The surface this binder covers has a small hydrophobic patch of phenylalanine and methionine, bordered by charged side chains and exposed stretches of backbone. It belongs to the D-methionine ABC transporter substrate-binding protein from Burkholderiales. The binder, a 94-residue minibinder, meets it with two helices.

Target sequence: MFKPLLLCVLACLPLGAQAADKLIVGASPTPHAEVLEKIKPMLARQGVDLEVRVFTDFIQPNAQLAEKRIDANFFQHQPFMDEFNRTRGTQIVKVADIFIAPFGAYSRKVKDVKALRENALIAIPNDSVNAGRALQLLHQAGILQLADPANSMATERDIVANPKHVVIKQFEAPMLPRTLPEVDLSIINTTYALEAKLDPHKDALFLEGDKSLFINLLAARPDNKDSESMVKLAEALRSPEARDFIQQRFKGSLVPVF

Starting binder: GERERRERRRLEREANRLNRRFNRLYRQGVQAASEARHAGDHSRAVRERNARVPELFDAFFPQFQAGLRAPTLAEFERRLDAQRRILDQLAATL

Here is the predicted structure of the unmutated complex.
């Protein structure tokens, strides 16, 4: 009589242990947060309560992840994460590779790079990784020559030819679309181009080649990278549902790597 | 001459300093707006700041570009002065 009643009570109690695990993920508004919102119902069915926290800059998502104010972020590629870790003394880690977002060059002044004027004003991102990436793109387009085109950390000191004497100025990445009325060319991250209603394939004068090393990833910390909820998040981001959404919503502006 | 070229290089260094100051203030503005949004702060002061800051950002660019293209050192200096005034207003708004 005693043991059968106790077993029934214990069997009833564990059902409440399936409460949702909260997971706070910092993301850029477009496309990263849109992909996360798409998979949110899938994660809820698996017991993960995903909160998407939107950041419009490239600094706070890593700072808040390192400070444990969020659990993960989805806004960056490997070279950017590595440079942040190196300069800030952090140990942010990759959980999963998700997509390529090609870097693009845009202009309201010219439709072809051959039409760039002498002393053309070119705006690029001011973080060291995307500044170097922008210089690589300008080399690829024949606007200037770098001493080592494979150096993704190139600076203006590495320019060995500048036939049109282009003038390069650096800006915070989110504001680069706002430079378009005033500059001859602006090199803009795809998230900010999309936010500004620019279509990389229709509006960019040129894009990065198809062998980009700048794969956007889900990042976490060493202490939580292997948690059950983090594994479920990574699997959901690489699911057929996520792939189909990326392909339908963003077409060739994003390239899933899964 | 040589004196004019040296003075233009000085003004170009000043333009670069103002551009770096602009980027710092832009970052501060974005961070302030994000913090207010996350705190649910919709006060009149926050709304006025968030409206004014983008206007000041947009006012900076024509002065920056015009300074770099200025045909004379005197015009370059005038454009740098305009940039300083805009940045001072931006700092005071933030």
């Amino acid at each position: 009589m005693f043991k059968p009643l106790l077993l029934c009570v214990l069997a009833c109690l564990p059902l409440g242990a399936q409460a949702a695990d909260k997971l706070i993920v910092g993301a850029s508004p477009t496309p990263h947060a849109e992909v996360l919102e798409k998979i949110k119902p899938m994660l809820a069915r698996q017991g993960v309560d995903l909160e998407v926290r939107v950041f419009t800059d490239f600094i706070q998502p890593n700072a808040q992840l390192a400070e444990k104010r969020i659990d993960a972020n989805f806004f960056q590629h490997q070279p950017f994460m590595d440079e942040f870790n190196r300069t800030r003394g952090t140990q942010i880690v990759k959980v999963a590779d998700i997509f390529i977002a090609p870097f693009g060059a845009y202009s309201r002044k010219v439709k072809d790079v051959k039409a760039l004027r002498e002393n053309a004003l070119i705006a690029i991102p001011n973080d060291s990784v995307n500044a170097g990436r922008a210089l690589q793109l300008l080399h690829q387009a024949g606007i200037l020559q770098l001493a080592d085109p494979a150096n993704s950390m190139a600076t203006e000191r590495d320019i060995v030819a500048n036939p049109k004497h282009v003038v390069i100025k650096q800006f915070e990445a989110p504001m680069l679309p706002r430079t378009l009325p005033e500059v001859d060319l602006s090199i803009i991250n795809t998230t900010y181009a999309l936010e500004a209603k620019l279509d990389p394939h229709k509006d960019a004068l040129f894009l990065e080649g198809d062998k980009s090393l700048f794969i956007n990833l889900l990042a976490a910390r060493p202490d939580n990278k292997d948690s059950e909820s983090m594994v479920k998040l990574a699997e959901a981001l690489r699911s057929p549902e996520a792939r189909d959404f990326i392909q339908q919503r963003f077409k060739g502006s994003l390239v899933p790597v899964f | 001459g040589e004196r004019e070229r040296r003075e233009r290089r000085r003004l170009e260094r000043e333009a670069n300093r103002l551009n770096r100051r602009f980027n710092r203030l832009y970052r501060q503005g974005v961070q302030a707006a994000s913090e207010a949004r996350h705190a649910g702060d919709h006060s009149r002061a926050v709304r006025e700041r968030n409206a004014r800051v983008p206007e000041l950002f947009d006012a900076f660019f024509p002065q920056f570009q015009a300074g770099l293209r200025a045909p004379t050192l005197a015009e370059f200096e005038r454009r740098l002065d305009a940039q300083r005034r805009i940045l001072d207003q931006l700092a005071a708004t933030l």

All structures here are predicted, and every verdict on binding is computed from them rather than measured. Each variant makes one substitution in the current lead, the best binder so far.

## Variant 1: F61L

Problem: Phe61, on binder helix 2, rests against the target's Phe171, Met175, Arg178, Thr179 and Glu182. Does F61L send predicted binding up, down, or leave it flat?

Solution: Up, and this variant becomes the current lead. Leucine keeps all those neighbours except Glu182, while binder Arg69 gains contact with target Arg117. A smaller hydrophobic side chain may fit this patch more comfortably.

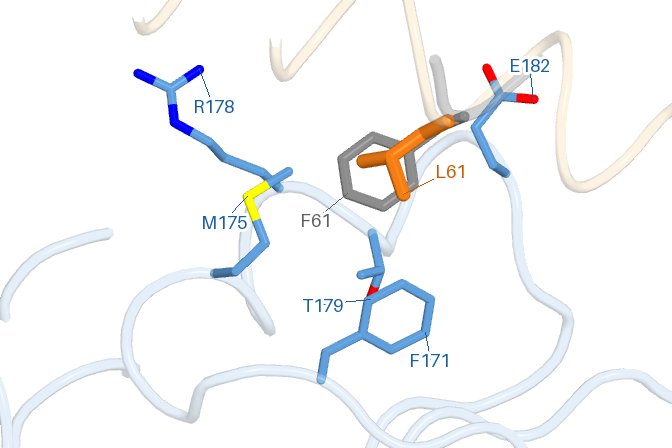
F61L, with the old side chain in gray, the new in orange, and target Phe171, Met175, Arg178, Thr179 and Glu182 in blue. Throughout, dashed lines are the polar contacts of just the one model drawn; only those that persist from model to model count as bonds in the text.

## Variant 2: Y26F

Problem: Tyr26, on binder helix 1, touches target Glu172, Pro174 and Met175 and hydrogen-bonds to the Met175 backbone. Which is predicted to bind more strongly, Y26F or the current lead?

Solution: Neither; they look equivalent, and tyrosine stays. Phenylalanine keeps the packing without the hydrogen bond, suggesting that the hydroxyl adds little.

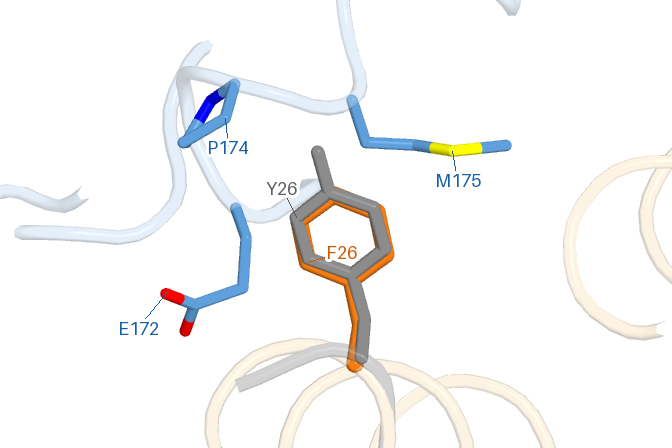
Y26F beside target Glu172, Pro174 and Met175.

## Variant 3: R27E

Problem: Arg27, on binder helix 1, lies against target Glu172 and forms a salt bridge with it. Could R27E boost predicted binding?

Solution: No, computed binding falls sharply, and the variant cannot be placed reliably on the target. Reversing the charge probably turns attraction into repulsion.

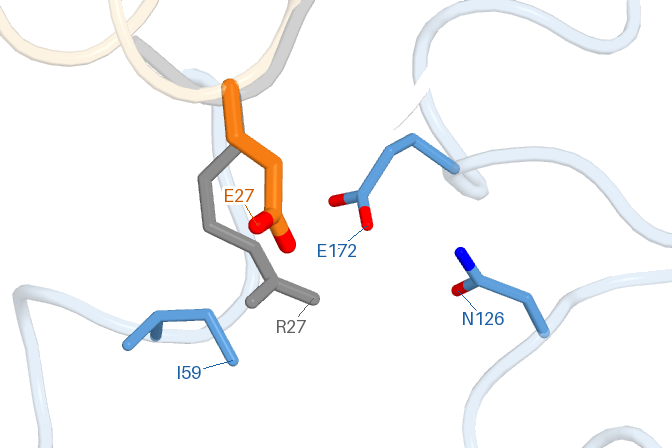
R27E overlaid on the current lead's pose, near target Ile59, Asn126 and Glu172.

## Variant 4: L61N

Problem: Binder Leu61 sits among target Phe171, Met175, Arg178 and Thr179. Does L61N lose predicted affinity?

Solution: Yes, the predicted loss is large, and no dependable bound structure emerges. Asparagine is close to leucine in size, so the likely cost is burying a polar amide against a greasy surface.

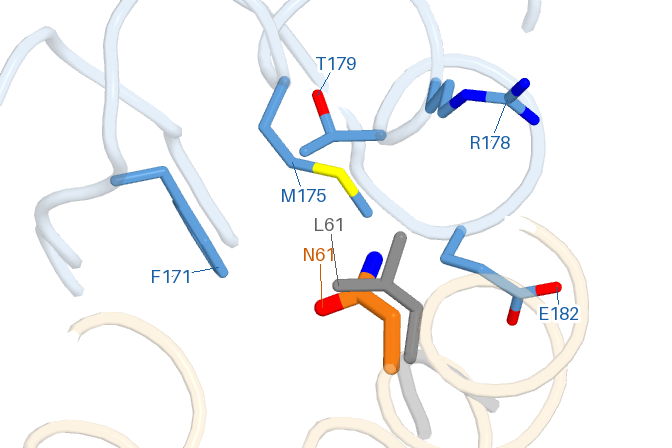
L61N overlaid on the current lead's pose, near target Phe171, Met175 and Arg178.

## Variant 5: L61H

Problem: L61H puts a ring in place of the same leucine, beside target Phe171 and Met175. In deciding what to keep, should we expect worse binding than the current lead's?

Solution: Yes, far worse in the prediction, with no trustworthy docking arrangement. Phenylalanine's ring is accommodated here, so histidine's polarity is a likelier culprit than its bulk.

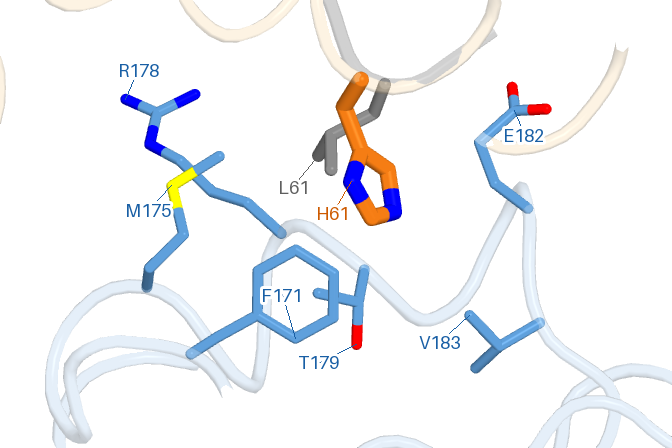
L61H overlaid on the current lead's pose, near target Phe171, Met175, Thr179 and Val183.

## Variant 6: Y26L

Problem: Y26L removes the binder ring that covers target Glu172, Pro174 and Met175. Is modelled binding up, down, or flat?

Solution: Down, by a lot. Leucine reaches Glu172 and Met175 but loses Pro174 and the hydrogen bond. Among other shifts, binder Phe22 and Leu61 both leave target Met175. Leucine's branched shape may sit awkwardly here, though the contacts do not settle the cause.

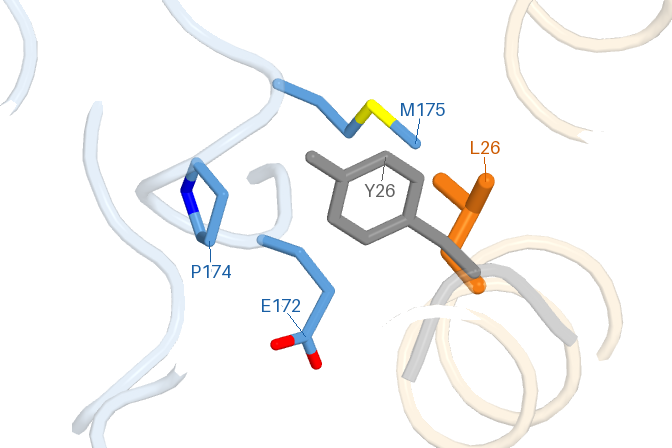
Y26L with target Glu172, Pro174 and Met175.

## Variant 7: Q65K

Problem: Gln65, on binder helix 2, contacts target Leu121 and Glu182. How does Q65K rank against the current lead in predicted binding?

Solution: They look equivalent, so glutamine stays. Lysine keeps both contacts and adds a salt bridge and a backbone hydrogen bond to Glu182. It also approaches target Lys109, whose positive charge may cancel the benefit.

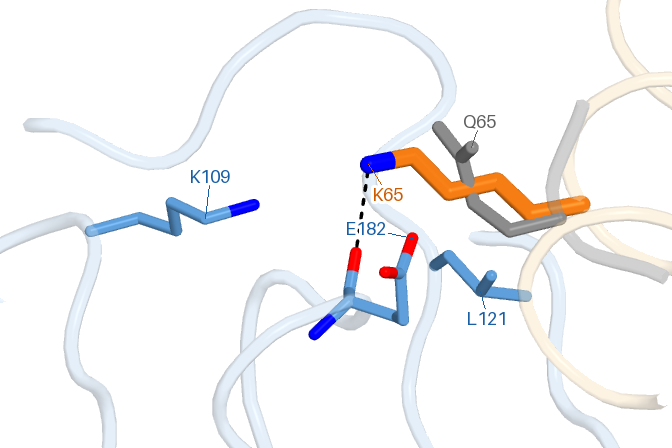
Q65K among target Lys109, Leu121 and Glu182.

## Variant 8: N16Y

Problem: Asn16, on binder helix 1, hydrogen-bonds to target Lys169. Could N16Y strengthen modelled binding?

Solution: No, it is predicted to weaken greatly, and the binder's placement becomes uncertain. A bulky ring may be unable to reproduce the short amide's bond.

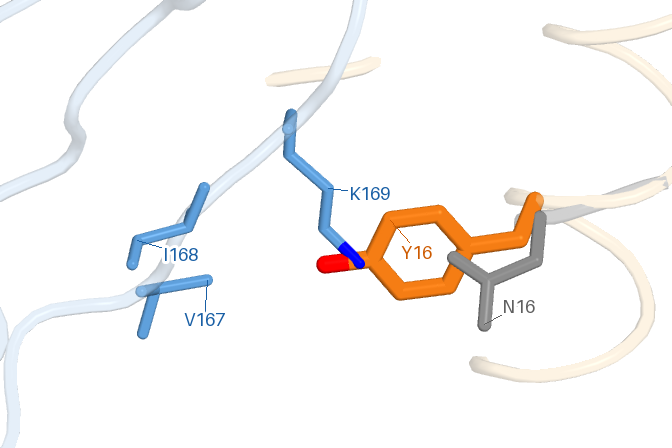
N16Y overlaid on the current lead's pose, near target Val167, Ile168 and Lys169.

## Variant 9: N19D

Problem: Asn19, on binder helix 1, hydrogen-bonds to the backbone of target Gln170. Does N19D give up predicted affinity?

Solution: Yes, a great deal. Aspartate only grazes target Lys169, and the Gln170 bond disappears, as does binder Asn16's bond to Lys169. Unlike asparagine, aspartate's charged side chain cannot donate a hydrogen bond, which may be what this backbone requires.

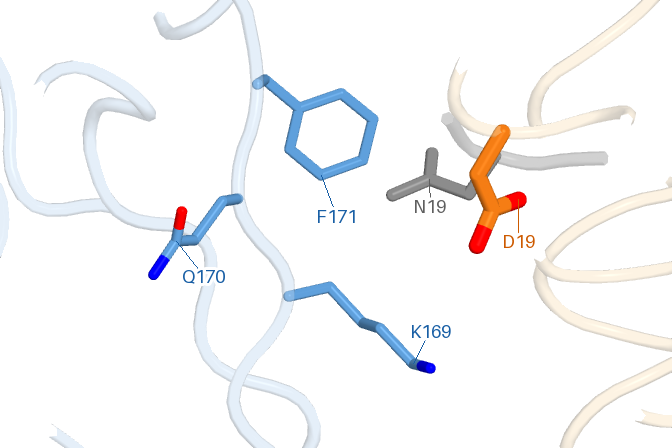
N19D beside target Lys169, Gln170 and Phe171.

## Variant 10: R27M

Problem: R27M replaces the binder arginine paired with target Glu172 with a long, neutral side chain. Should we expect it to bind worse than the current lead?

Solution: Yes, it is predicted to be much worse. Methionine touches target Asp57, Glu172 and Pro174, but the salt bridge is gone, and binder Asn23 loses its bond to the target Gln170 backbone. Packing apparently cannot replace the positive charge.

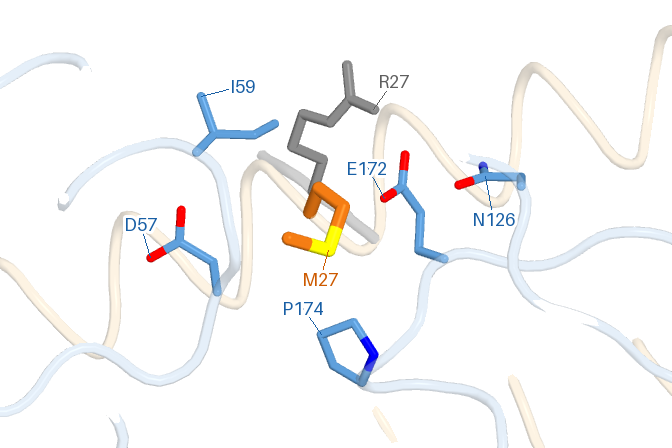
R27M among target Asp57, Ile59, Glu172 and Pro174.

## Variant 11: R69D

Problem: Arg69, on binder helix 2, forms a salt bridge with target Asp184 but also lies against the like-charged target Arg117. With R69D, is predicted binding up, down, or flat?

Solution: Steeply down. Aspartate finds no lasting partner, and neighbouring contacts shift, with binder Phe64 gaining some while Leu61, Gln65 and Leu68 lose some. It is probably too short to pair with Arg117 and may be repelled by Asp184.

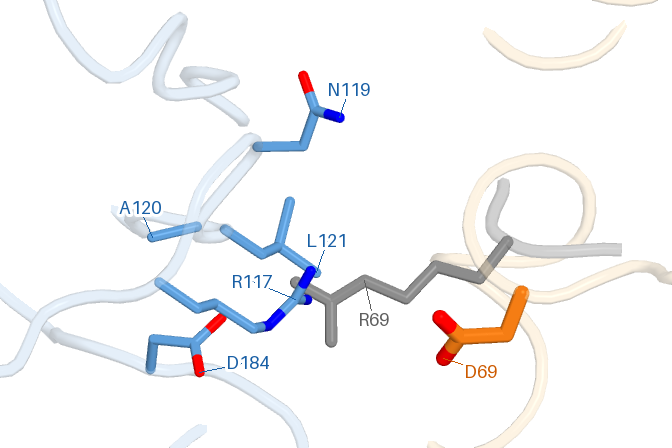
R69D near target Arg117, Leu121 and Asp184.

## Variant 12: F22Y

Problem: Phe22, on binder helix 1, nestles against target Phe171 and Met175. Which has the stronger computed binding, F22Y or the current lead?

Solution: The current lead, by a wide margin. Tyrosine keeps Phe171 but loses Met175. Its hydroxyl may be unwelcome in this hydrophobic patch and shift the ring.

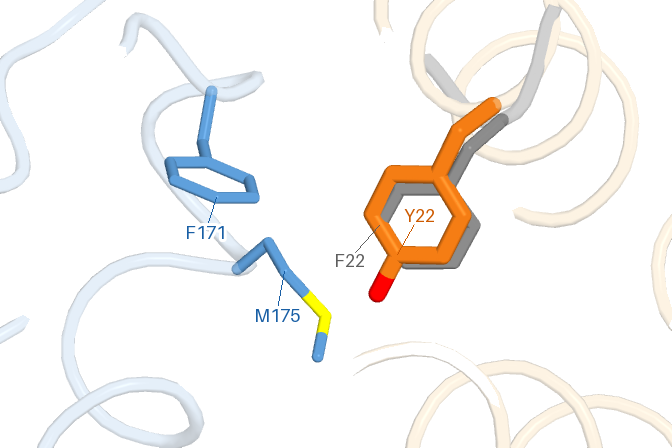
F22Y with target Phe171 and Met175.

## Variant 13: R27W

Problem: R27W puts a broad aromatic ring where binder Arg27 pairs with target Glu172. Could that boost predicted binding?

Solution: No, predicted binding drops severely, with no convincing bound arrangement. Acidic, aliphatic and aromatic replacements all fare badly, pointing to the lost salt bridge as the shared cause.

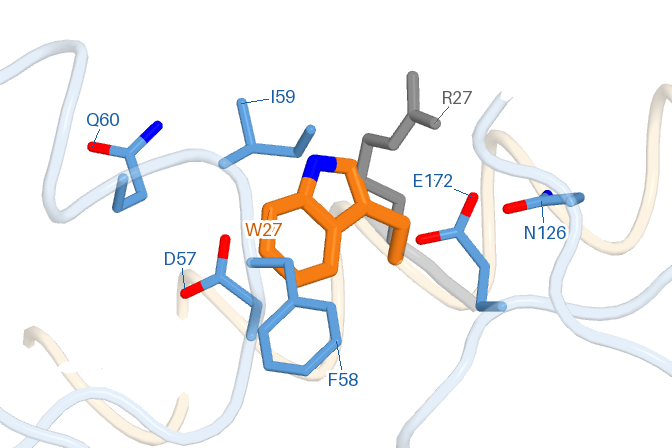
R27W overlaid on the current lead's pose, near target Asp57, Ile59, Gln60 and Glu172.

## Variant 14: Q65V

Problem: Binder Gln65 spans target Leu121 and Glu182. Does shortening it through Q65V cost predicted affinity?

Solution: No, predicted affinity is preserved, and the current lead stands. Valine touches only Leu121, suggesting that reaching Glu182 from here matters little.

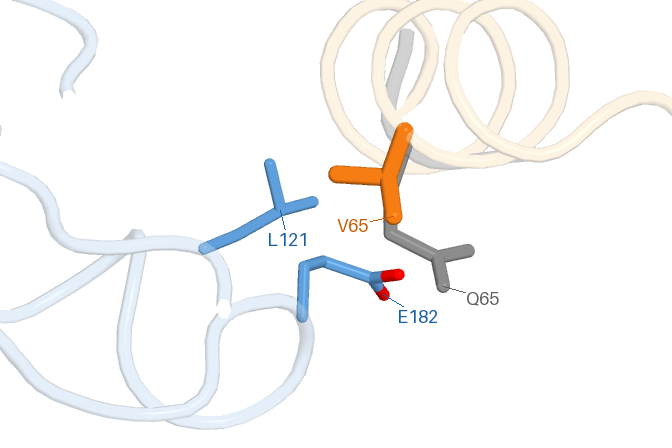
Q65V beside target Leu121 and Glu182.

## Variant 15: Y26S

Problem: Y26S leaves a small polar side chain where binder Tyr26 meets target Glu172, Pro174 and Met175. Should we expect worse binding than the current lead's?

Solution: No, the prediction is about the same, and tyrosine stays. Serine touches only Glu172, while binder Val30 picks up target Pro174. Binder Phe22 and Leu61 leave Met175, as in Y26L, and binder Arg69 loses its salt bridge. The contacts do not explain why serine is tolerated when leucine is not.

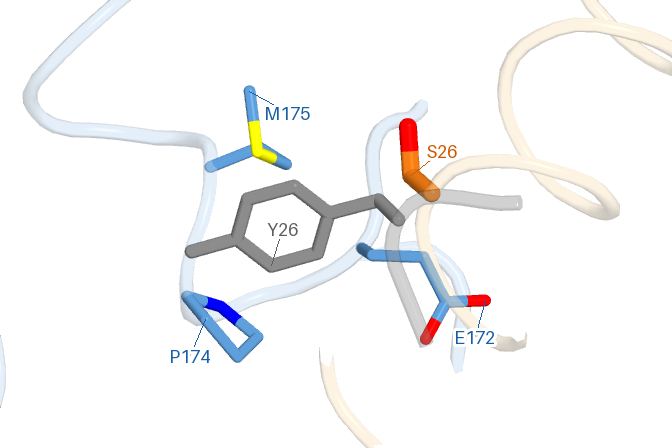
Y26S with target Glu172, Pro174 and Met175.

## Variant 16: S34D

Problem: Ser34, on binder helix 1, just brushes target Val54 and Phe55. With S34D, is predicted binding up, down, or flat?

Solution: Up, and this variant becomes the current lead. Aspartate settles against target Phe55 and Thr56, hydrogen-bonding to both the side chain and backbone of Thr56. Binder Gln31 also gains packing and a hydrogen bond with target Asp57. These additions seem to outweigh any repulsion between the new aspartate and Asp57.

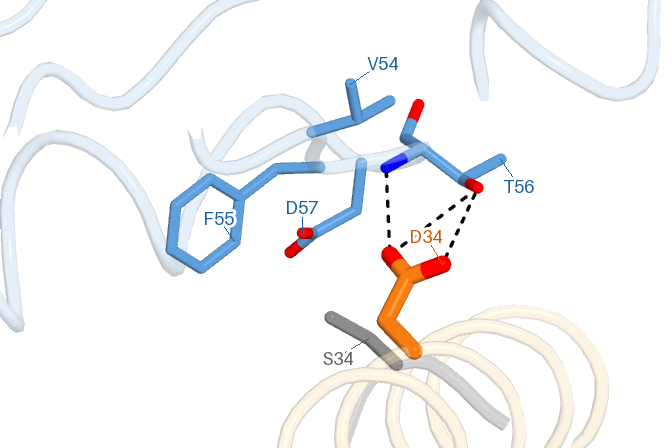
S34D alongside target Val54, Phe55, Thr56 and Asp57.

## What this target wants

The best design overall carries F61L and S34D. It ranks far above the start in predicted binding, and its interface is modelled with confidence.

Final binder: GERERRERRRLEREANRLNRRFNRLYRQGVQAADEARHAGDHSRAVRERNARVPELFDAFLPQFQAGLRAPTLAEFERRLDAQRRILDQLAATL

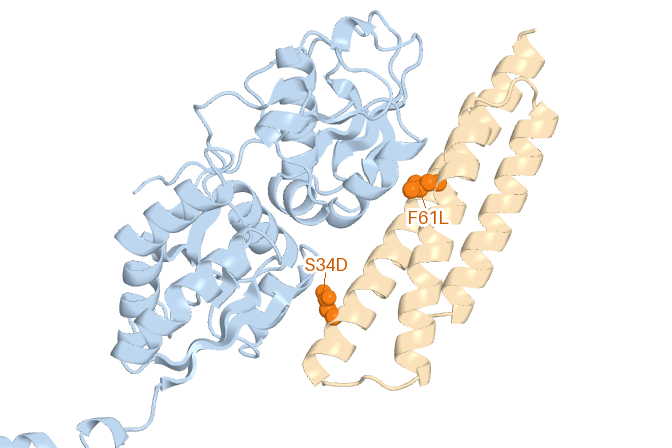
The whole final complex, with the target in pale blue, the binder in pale orange, and the F61L and S34D side chains as orange spheres.

The predictions favor hydrophobic side chains over target Phe171 and Met175: phenylalanine at binder position 22 and leucine at 61. Polar groups at either position are best avoided, even an added hydroxyl.

Around that core, they favor short, well-matched hydrogen-bonding groups: binder Asn16 for target Lys169, Asn19 for the target Gln170 backbone, and Asp34 for target Thr56. A bulky ring at 16 or an acid at 19 is disfavored. They also favor arginine at binder position 27, opposite target Glu172, and arginine over aspartate at 69, although the salt bridge there appears dispensable in Y26S.

Binder positions 65 and 26 allow more freedom. Glutamine, lysine and valine look equivalent at 65, while 26 accepts tyrosine, phenylalanine or serine, with leucine the substitution to avoid.